The target is the lysozyme inhibitor LprI-like N-terminal domain-containing protein from Pleomorphomonas.

Target sequence: MEMPMRGFLAFCLAMVIGGVAQAQDGNPAEPTDADRQKIAECVASAPHENVSPLGCIGMVSDPCLAEPDNESTPMMAACLEREAAIWDERLNDDYQALIDRLDKTEAAKLRDSQRAWLAVRDATCDIEGSFWQGGTGYGGAIAGCMLRETGARDISLVALRTYLDQ

Starting binder, the first working design: MFEYFKNFSDREKPLYIFEYEYRVELYEMMMEKVKKNPSLDPERKEKYLEFAEKNIKLMKEALEKILS

Every structure described here, and every verdict that a change helped, hurt or made no difference to binding, came from computation and not from an experiment.

The first mutant carried three changes in the binder: arginine 11 to glutamine, glutamate 12 to threonine, and tyrosine 48 to glutamine. Arg11 and Glu12, on the second helix, formed salt bridges with the target's Glu106 and Lys109 respectively, and Arg11 also touched the target's Leu164. Tyr48, on the third helix, lay against the target's Glu128, Phe131 and Trp132. The triple mutant was predicted to bind more weakly, so the working design stayed as it was. The model could not place this mutant with confidence, so its new contacts are unknown. The changes removed two charges and an aromatic ring, a plausible cost, but their effects cannot be separated.

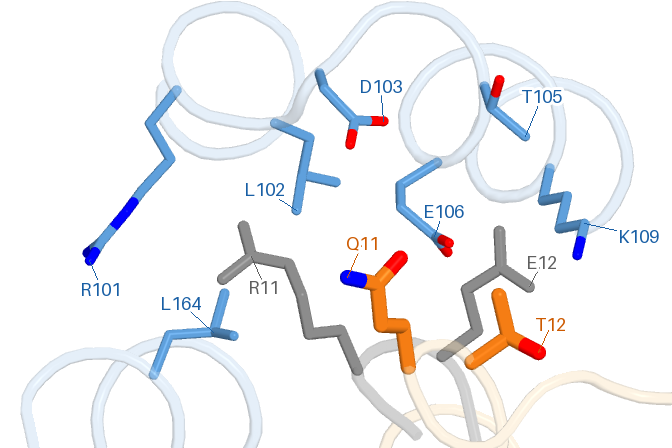
Binder changes Arg11 to Gln and Glu12 to Thr near target residues Glu106, Lys109 and Leu164, with the old side chains in gray, the new ones in orange and the target in blue. Only one of the repeated predictions is pictured each time, with dashes for its possible hydrogen bonds; only those that persist from model to model count as bonds in the text.

The next change was phenylalanine 51 to methionine, on the binder's third helix. The phenylalanine ring rested against the target's Ile127, Glu128 and Phe131. The calculation disfavored the methionine, and Phe51 was kept. No reliable pose was available for the mutant. Methionine is also nonpolar, so the likely loss was the aromatic ring, which may suit a surface that includes the target's Phe131.

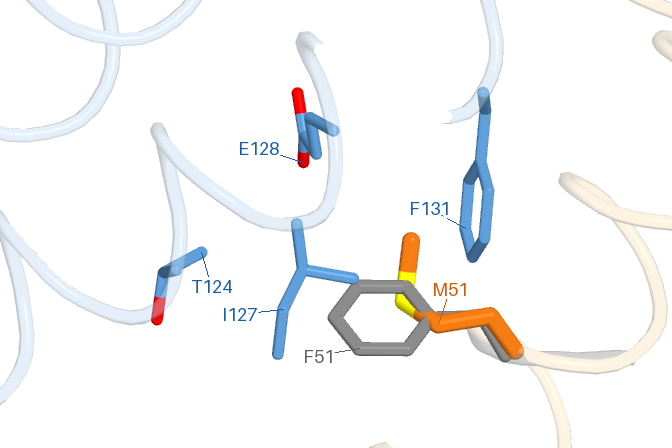
Binder change Phe51 to Met beside target residues Thr124, Ile127, Glu128 and Phe131.

Arginine 23 to valine came next, on the binder's second helix. Arg23 formed a salt bridge with the target's Glu149. The predicted effect of the change was strongly negative, and the working design was left alone. The valine mutant's placement was too uncertain to read contacts from. Valine carries no charge, so it could not have replaced the pairing with the target's Glu149, and that is the simplest explanation.

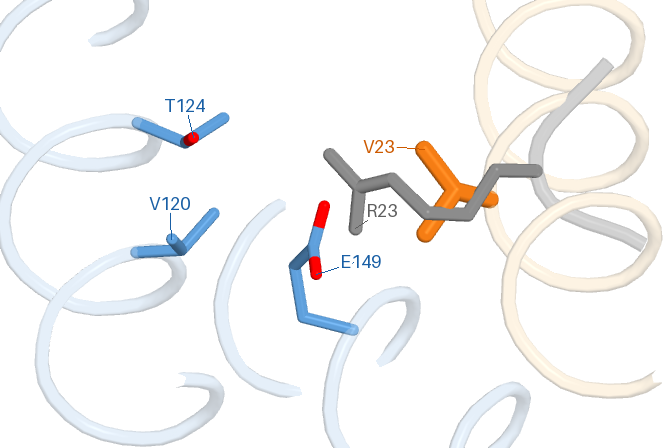
Binder change Arg23 to Val, laid onto the earlier design's pose, near target residues Val120, Thr124 and Glu149.

In the following mutant, tyrosine 16 became arginine. This second-helix residue touched the target's Ser113 and hydrogen-bonded to it. The modelled interaction became much weaker, and Tyr16 remained in the working design. Without a trustworthy pose for the mutant, it is unclear where the arginine went. A long, charged side chain is a poor substitute for an aromatic ring, which may be why this spot did not accept it.

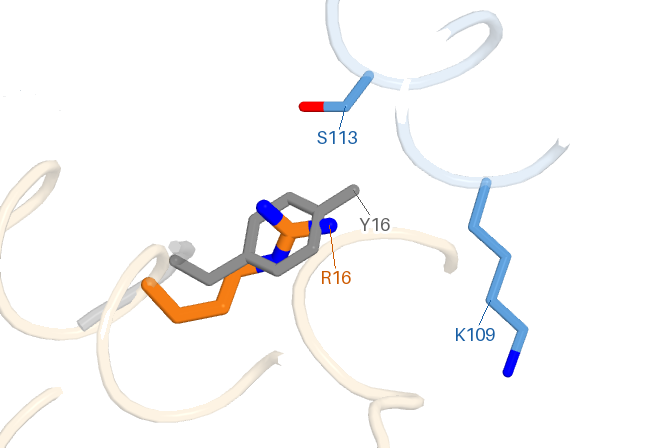
Binder change Tyr16 to Arg near target residues Lys109 and Ser113.

Tyrosine 22 to phenylalanine was a smaller change, removing a single hydroxyl group. From the binder's second helix, Tyr22 sat against the target's Pro53, Leu54, Ile155 and Ser156. The mutant was predicted to bind far more weakly, and the tyrosine stayed. Its pose was not modelled confidently. The contacts do not explain so large an effect, since Tyr22 had shown no hydrogen bond to the target and phenylalanine keeps the ring.

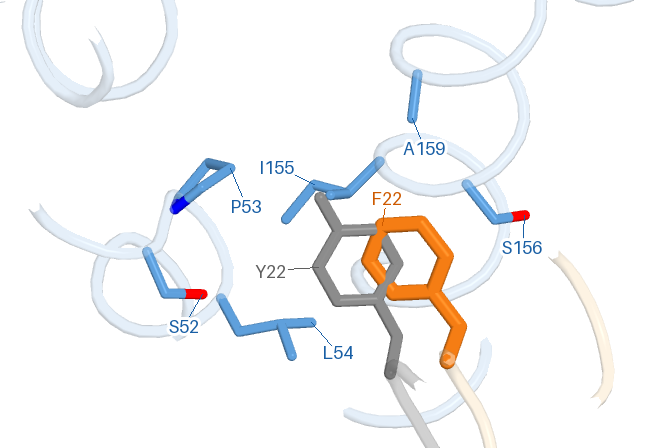
Binder change Tyr22 to Phe among target residues Ser52, Pro53, Leu54, Ile155, Ser156 and Ala159.

The next change was asparagine 55 to lysine, toward the end of the binder's third helix. The asparagine had no steady contact with the target. The calculation strongly favored the lysine, and this mutant became the working design. Lys55 now hydrogen-bonded to the target's Thr124, while the binder's Tyr27 gained hydrogen bonds to the target's Glu128 and Glu149. Lysine's longer side chain probably allowed the new contact, though that one contact hardly accounts for the size of the gain.

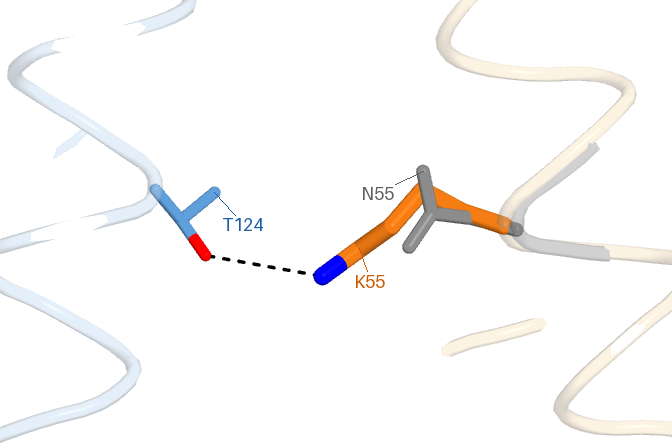
Binder change Asn55 to Lys beside target residue Thr124.

Three changes were then combined: phenylalanine 18 to alanine, glutamate 19 to aspartate, and leucine 67 to phenylalanine. On the second helix, the binder's Phe18 touched the target's Ser156, Ala159, Leu160 and Tyr163, and its Glu19 held a salt bridge with the target's Arg153 and a hydrogen bond to Ser156. Leu67, on the third helix, had no steady target contact. Together the changes were predicted to destabilize the complex, and none was carried forward. Ala18 reached only Ser156. Asp19 kept the salt bridge, with its backbone now hydrogen-bonding to Ser156, and Phe67 still touched nothing steadily. The binder's Met29 also lost its contact with the target's Leu54. Alanine's small size is a likely cause, but the combination does not prove it.

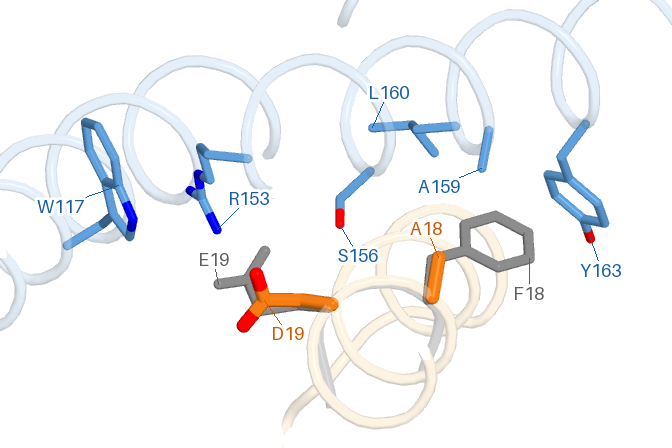
Binder changes Phe18 to Ala and Glu19 to Asp near target residues Trp117, Arg153, Ser156, Ala159, Leu160 and Tyr163.

Position 51 was changed again, this time from phenylalanine to leucine. The binder's Phe51 still lay against the target's Ile127, Glu128 and Phe131. The modelled interaction was much weaker, and the working design was unchanged. Once more the mutant had no dependable pose. Like methionine, leucine is nonpolar but not aromatic, which fits the inference that this site benefits from a ring and not merely from a greasy side chain.

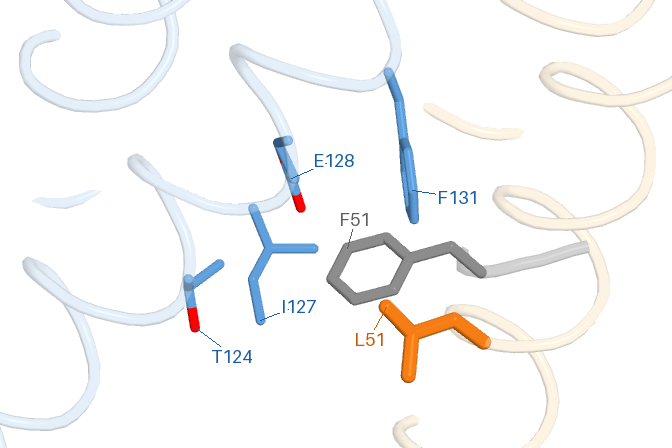
Binder change Phe51 to Leu beside target residues Thr124, Ile127, Glu128 and Phe131.

Tyrosine 22 to glutamate returned to the binder residue that met the target's Pro53, Leu54, Ile155 and Ser156. It was predicted to bind much more weakly, so Tyr22 was retained. The model gave no reliable position for the glutamate. A negative charge is poorly suited to a largely nonpolar patch, although the phenylalanine result shows that polarity is not the whole story here.

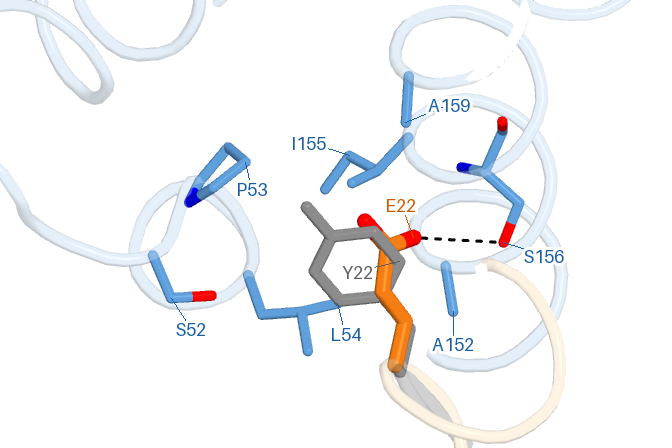
Binder change Tyr22 to Glu among target residues Pro53, Leu54, Ala152, Ile155, Ser156 and Ala159.

Leucine 15 to phenylalanine was then made alone. On the binder's second helix, Leu15 touched the target's Ser156, Leu157 and Leu160. The calculation found essentially no difference, and the leucine was kept. Phe15 held those three contacts and added the target's Leu110 and Arg153, while the binder's Arg11 lost its contact with Leu164. The larger ring evidently reached more of the target, but the extra contact brought no predicted gain.

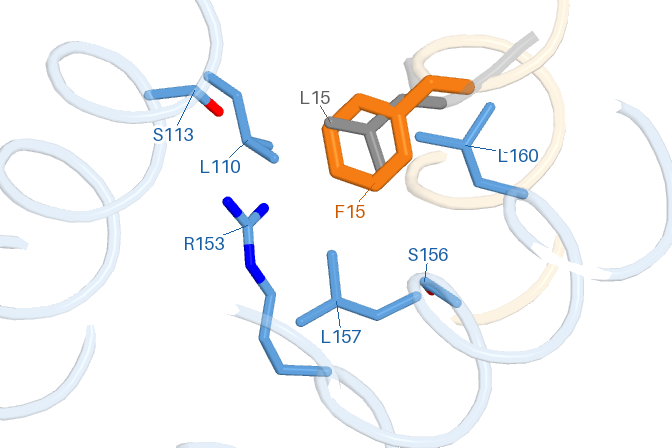
Binder change Leu15 to Phe near target residues Leu110, Arg153, Ser156, Leu157 and Leu160.

Next, proline 14 became leucine. Near the start of the binder's second helix, the proline touched the target's Tyr163. The predicted effect was strongly positive, and the leucine entered the working design. Leu14 still met Tyr163 and no other target residue. Nearby, the binder's Phe8 gained contact with the target's Lys109, Glu12 with Glu106, and Leu15 with Leu110, whereas Arg11 lost its packing against Glu106 and Leu15 its contact with Ser156. Leucine's larger nonpolar side chain may suit the spot, but these modest shifts do not explain so large a gain.

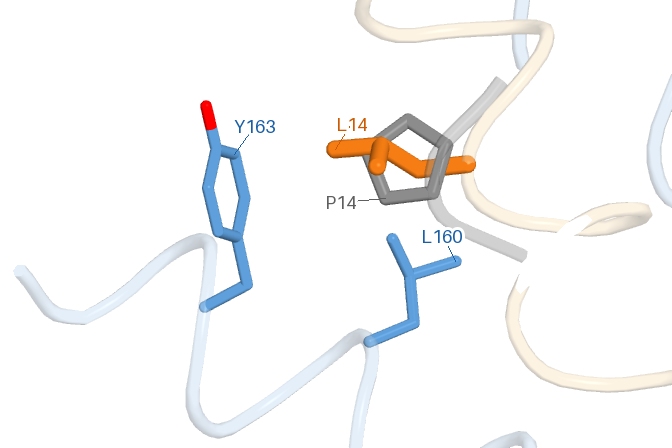
Binder change Pro14 to Leu near target residues Leu160 and Tyr163.

The following mutant replaced glutamate 12 with arginine, reversing the charge. The binder's Glu12 now touched the target's Glu106 and Lys109 and kept its salt bridge with Lys109. The change was predicted to destabilize the complex severely, and it was not adopted. No confident contacts could be assigned to the arginine. The likely problem was the loss of a negative charge opposite the target's Lys109, replaced by a positive one that would repel it.

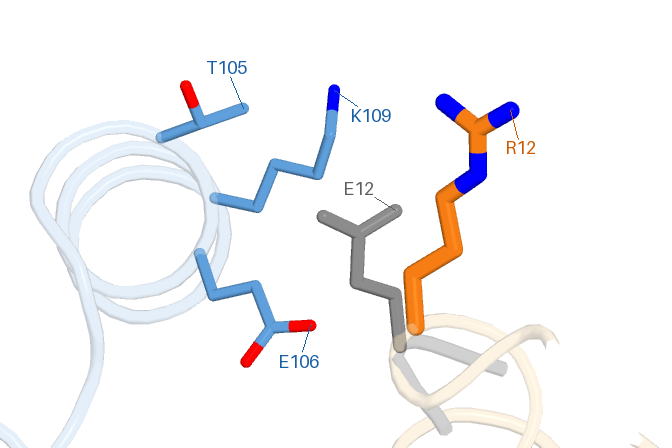
Binder change Glu12 to Arg near target residues Thr105, Glu106 and Lys109.

Glutamate 19 to leucine followed. In the binder, Glu19 paired with the target's Arg153 and hydrogen-bonded to Ser156. The calculation strongly disfavored leucine, and the glutamate remained. Leu19 still touched Arg153 but could form neither the salt bridge nor the side-chain hydrogen bond. An uncharged, nonpolar side chain was probably a poor partner for the target's positive arginine.

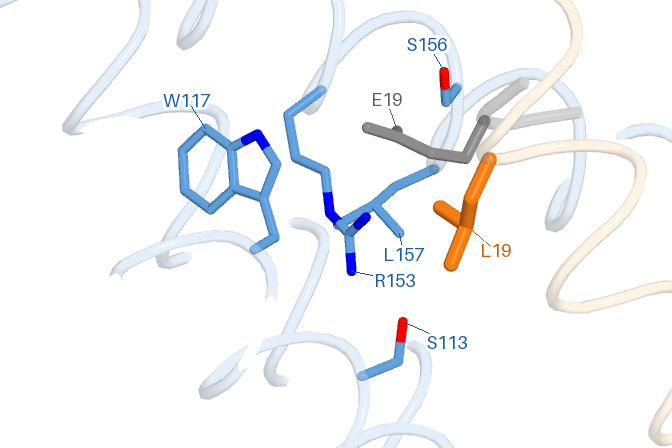
Binder change Glu19 to Leu near target residues Ser113, Trp117, Arg153, Ser156 and Leu157.

Glutamate 12 was next changed to tyrosine, in place of the acid that met the target's Glu106 and bridged to Lys109. The mutant was predicted to bind more weakly, and Glu12 stayed. Tyr12 touched Lys109 but lost the salt bridge and the contact with Glu106. Around it, the binder's Phe8 lost Lys109, Phe18 lost Tyr163, and Leu15 exchanged Leu110 for Ser156 and Leu157. As with arginine, the missing negative charge is the likeliest reason.

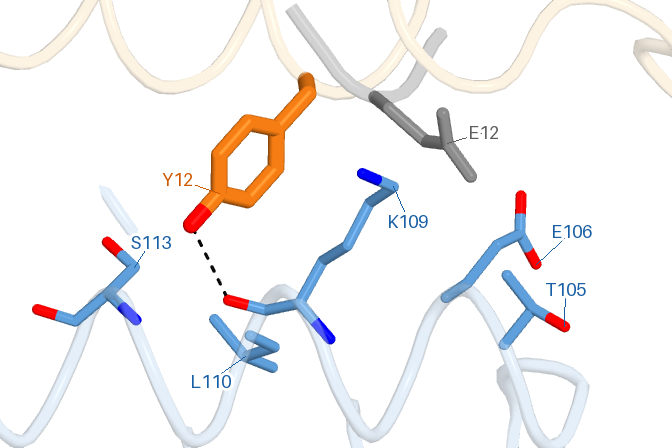
Binder change Glu12 to Tyr near target residues Thr105, Glu106, Lys109, Leu110 and Ser113.

Another mutant combined leucine 15 to phenylalanine, glutamate 19 to aspartate, and arginine 44 to isoleucine. The binder's Leu15 touched the target's Leu110 and Leu160. Glu19 held its salt bridge with Arg153 and hydrogen bond to Ser156. Arg44, on the third helix, lay against the target's Phe131 and Trp132 and hydrogen-bonded to the backbone of Phe131. The combination was predicted to bind more tightly and became the working design. Phe15 now reached the target's Leu102, Glu106, Lys109, Leu110 and Leu160. Asp19 kept the salt bridge but not the hydrogen bond, and Ile44 kept both aromatic neighbors. Elsewhere, the binder's Lys55 exchanged its hydrogen bond to Thr124 for packing there and a salt bridge with Glu128, Phe18 lost Ser156, and Arg23 lost its salt bridge with Glu149. Broader nonpolar contact may have helped, but the gain cannot be assigned to any one change.

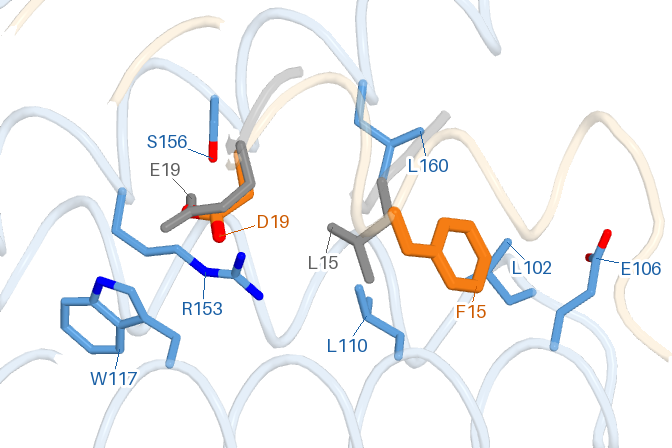
Binder changes Leu15 to Phe and Glu19 to Asp near target residues Leu102, Glu106, Leu110, Trp117, Arg153, Ser156 and Leu160.

Methionine 30 to tyrosine altered a second-helix residue of the binder that rested against the target's Arg148. The predicted effect was neutral, and methionine was kept. Tyr30 retained that contact and added a hydrogen bond to Arg148. The binder's Tyr22 gained Ala159, Leu26 gained Ala152, and Tyr48 gained a hydrogen bond to Trp132, while Ile44 lost Phe131 and Lys55 lost its packing on Thr124. These gains and losses may have offset one another.

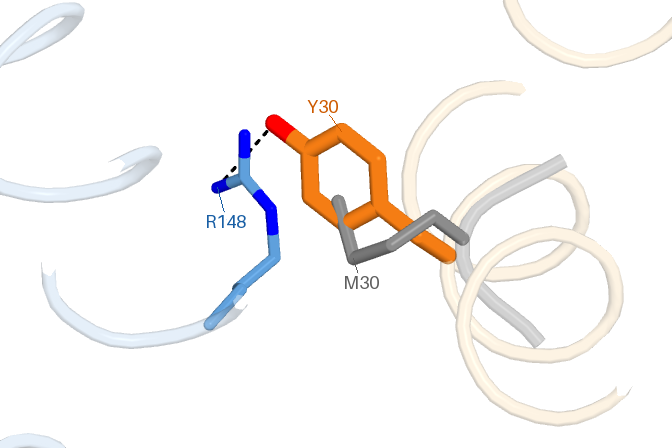
Binder change Met30 to Tyr beside target residue Arg148.

Lysine 55 to glutamate then reversed the charge of the binder residue that touched the target's Thr124 and bridged to Glu128. The calculation saw little difference, and the lysine stayed. Glu55 made no steady target contact, and the binder's Phe51 lost its contact with Glu128, but Arg23 regained its salt bridge with Glu149. That recovered pairing may have compensated for the lost one.

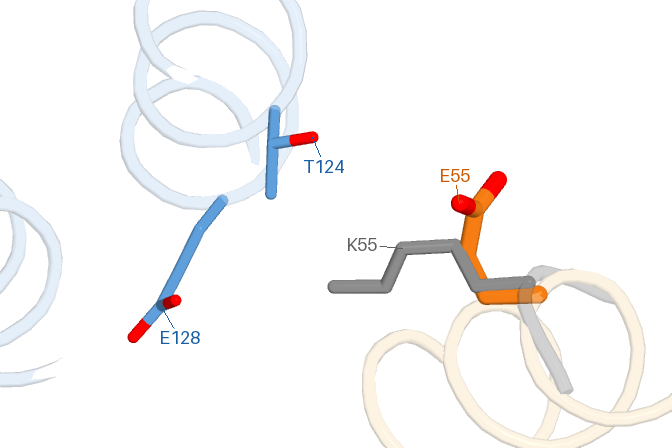
Binder change Lys55 to Glu near target residues Thr124 and Glu128.

The best design overall was therefore the working design carrying Leu14, Phe15, Asp19, Ile44 and Lys55, predicted to bind far more tightly than the starting binder.

Final binder: MFEYFKNFSDREKLFYIFDYEYRVELYEMMMEKVKKNPSLDPEIKEKYLEFAEKKIKLMKEALEKILS

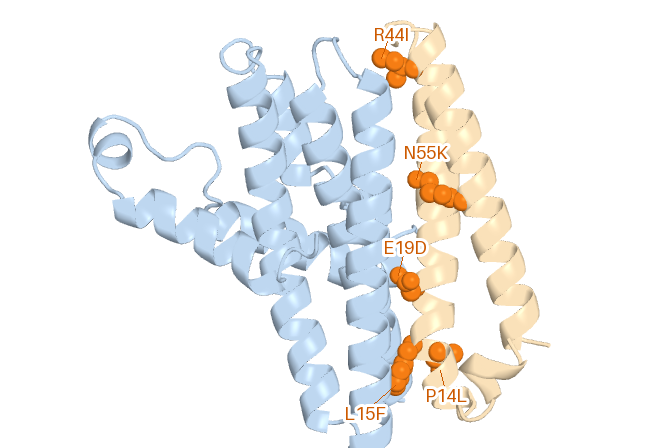
The whole final complex, with the target in pale blue, the binder in pale orange and the side chains that differ from the starting binder as orange spheres.

For this target, the predictions favor a binder whose second helix combines nonpolar contact with well-placed charge. Position 12 calls for an acid facing the target's Lys109: arginine and tyrosine were each disfavored alone, and threonine was disfavored within a combination. Position 19 also favors an acid, facing Arg153. Leucine fared badly there, while aspartate preserved the salt bridge in two combinations with opposite outcomes, so its own effect remains open.

Aromatic residues carry much of the rest. Tyrosine is favored at position 22, against the target's Pro53, Leu54 and Ile155, where even phenylalanine was strongly disfavored for reasons the contacts do not reveal. Tyrosine is also preferred over arginine at position 16, near Ser113. On the third helix, position 51 favors phenylalanine against Ile127 and Phe131, and neither methionine nor leucine replaced it. A large nonpolar residue at position 18 looks useful, though alanine was tested there only alongside other changes.

Leucine is clearly favored over proline at position 14. Phenylalanine at 15 is acceptable and extends the contact, but was neutral alone and part of a gain only in combination, as was isoleucine at 44. Arginine is favored over valine at 23, yet its salt bridge with Glu149 was absent from the best design, so that pairing may not be the whole reason. Lysine at 55 improved greatly on asparagine, but glutamate later did about as well, so a positive charge there is not a firm requirement.

What the predictions advise against is removing the acids that face Lys109 and Arg153, placing a charge at position 22, or trading the ring at position 51 for a flexible nonpolar chain. They also caution that added contacts, as at positions 15 and 30, do not by themselves promise tighter predicted binding.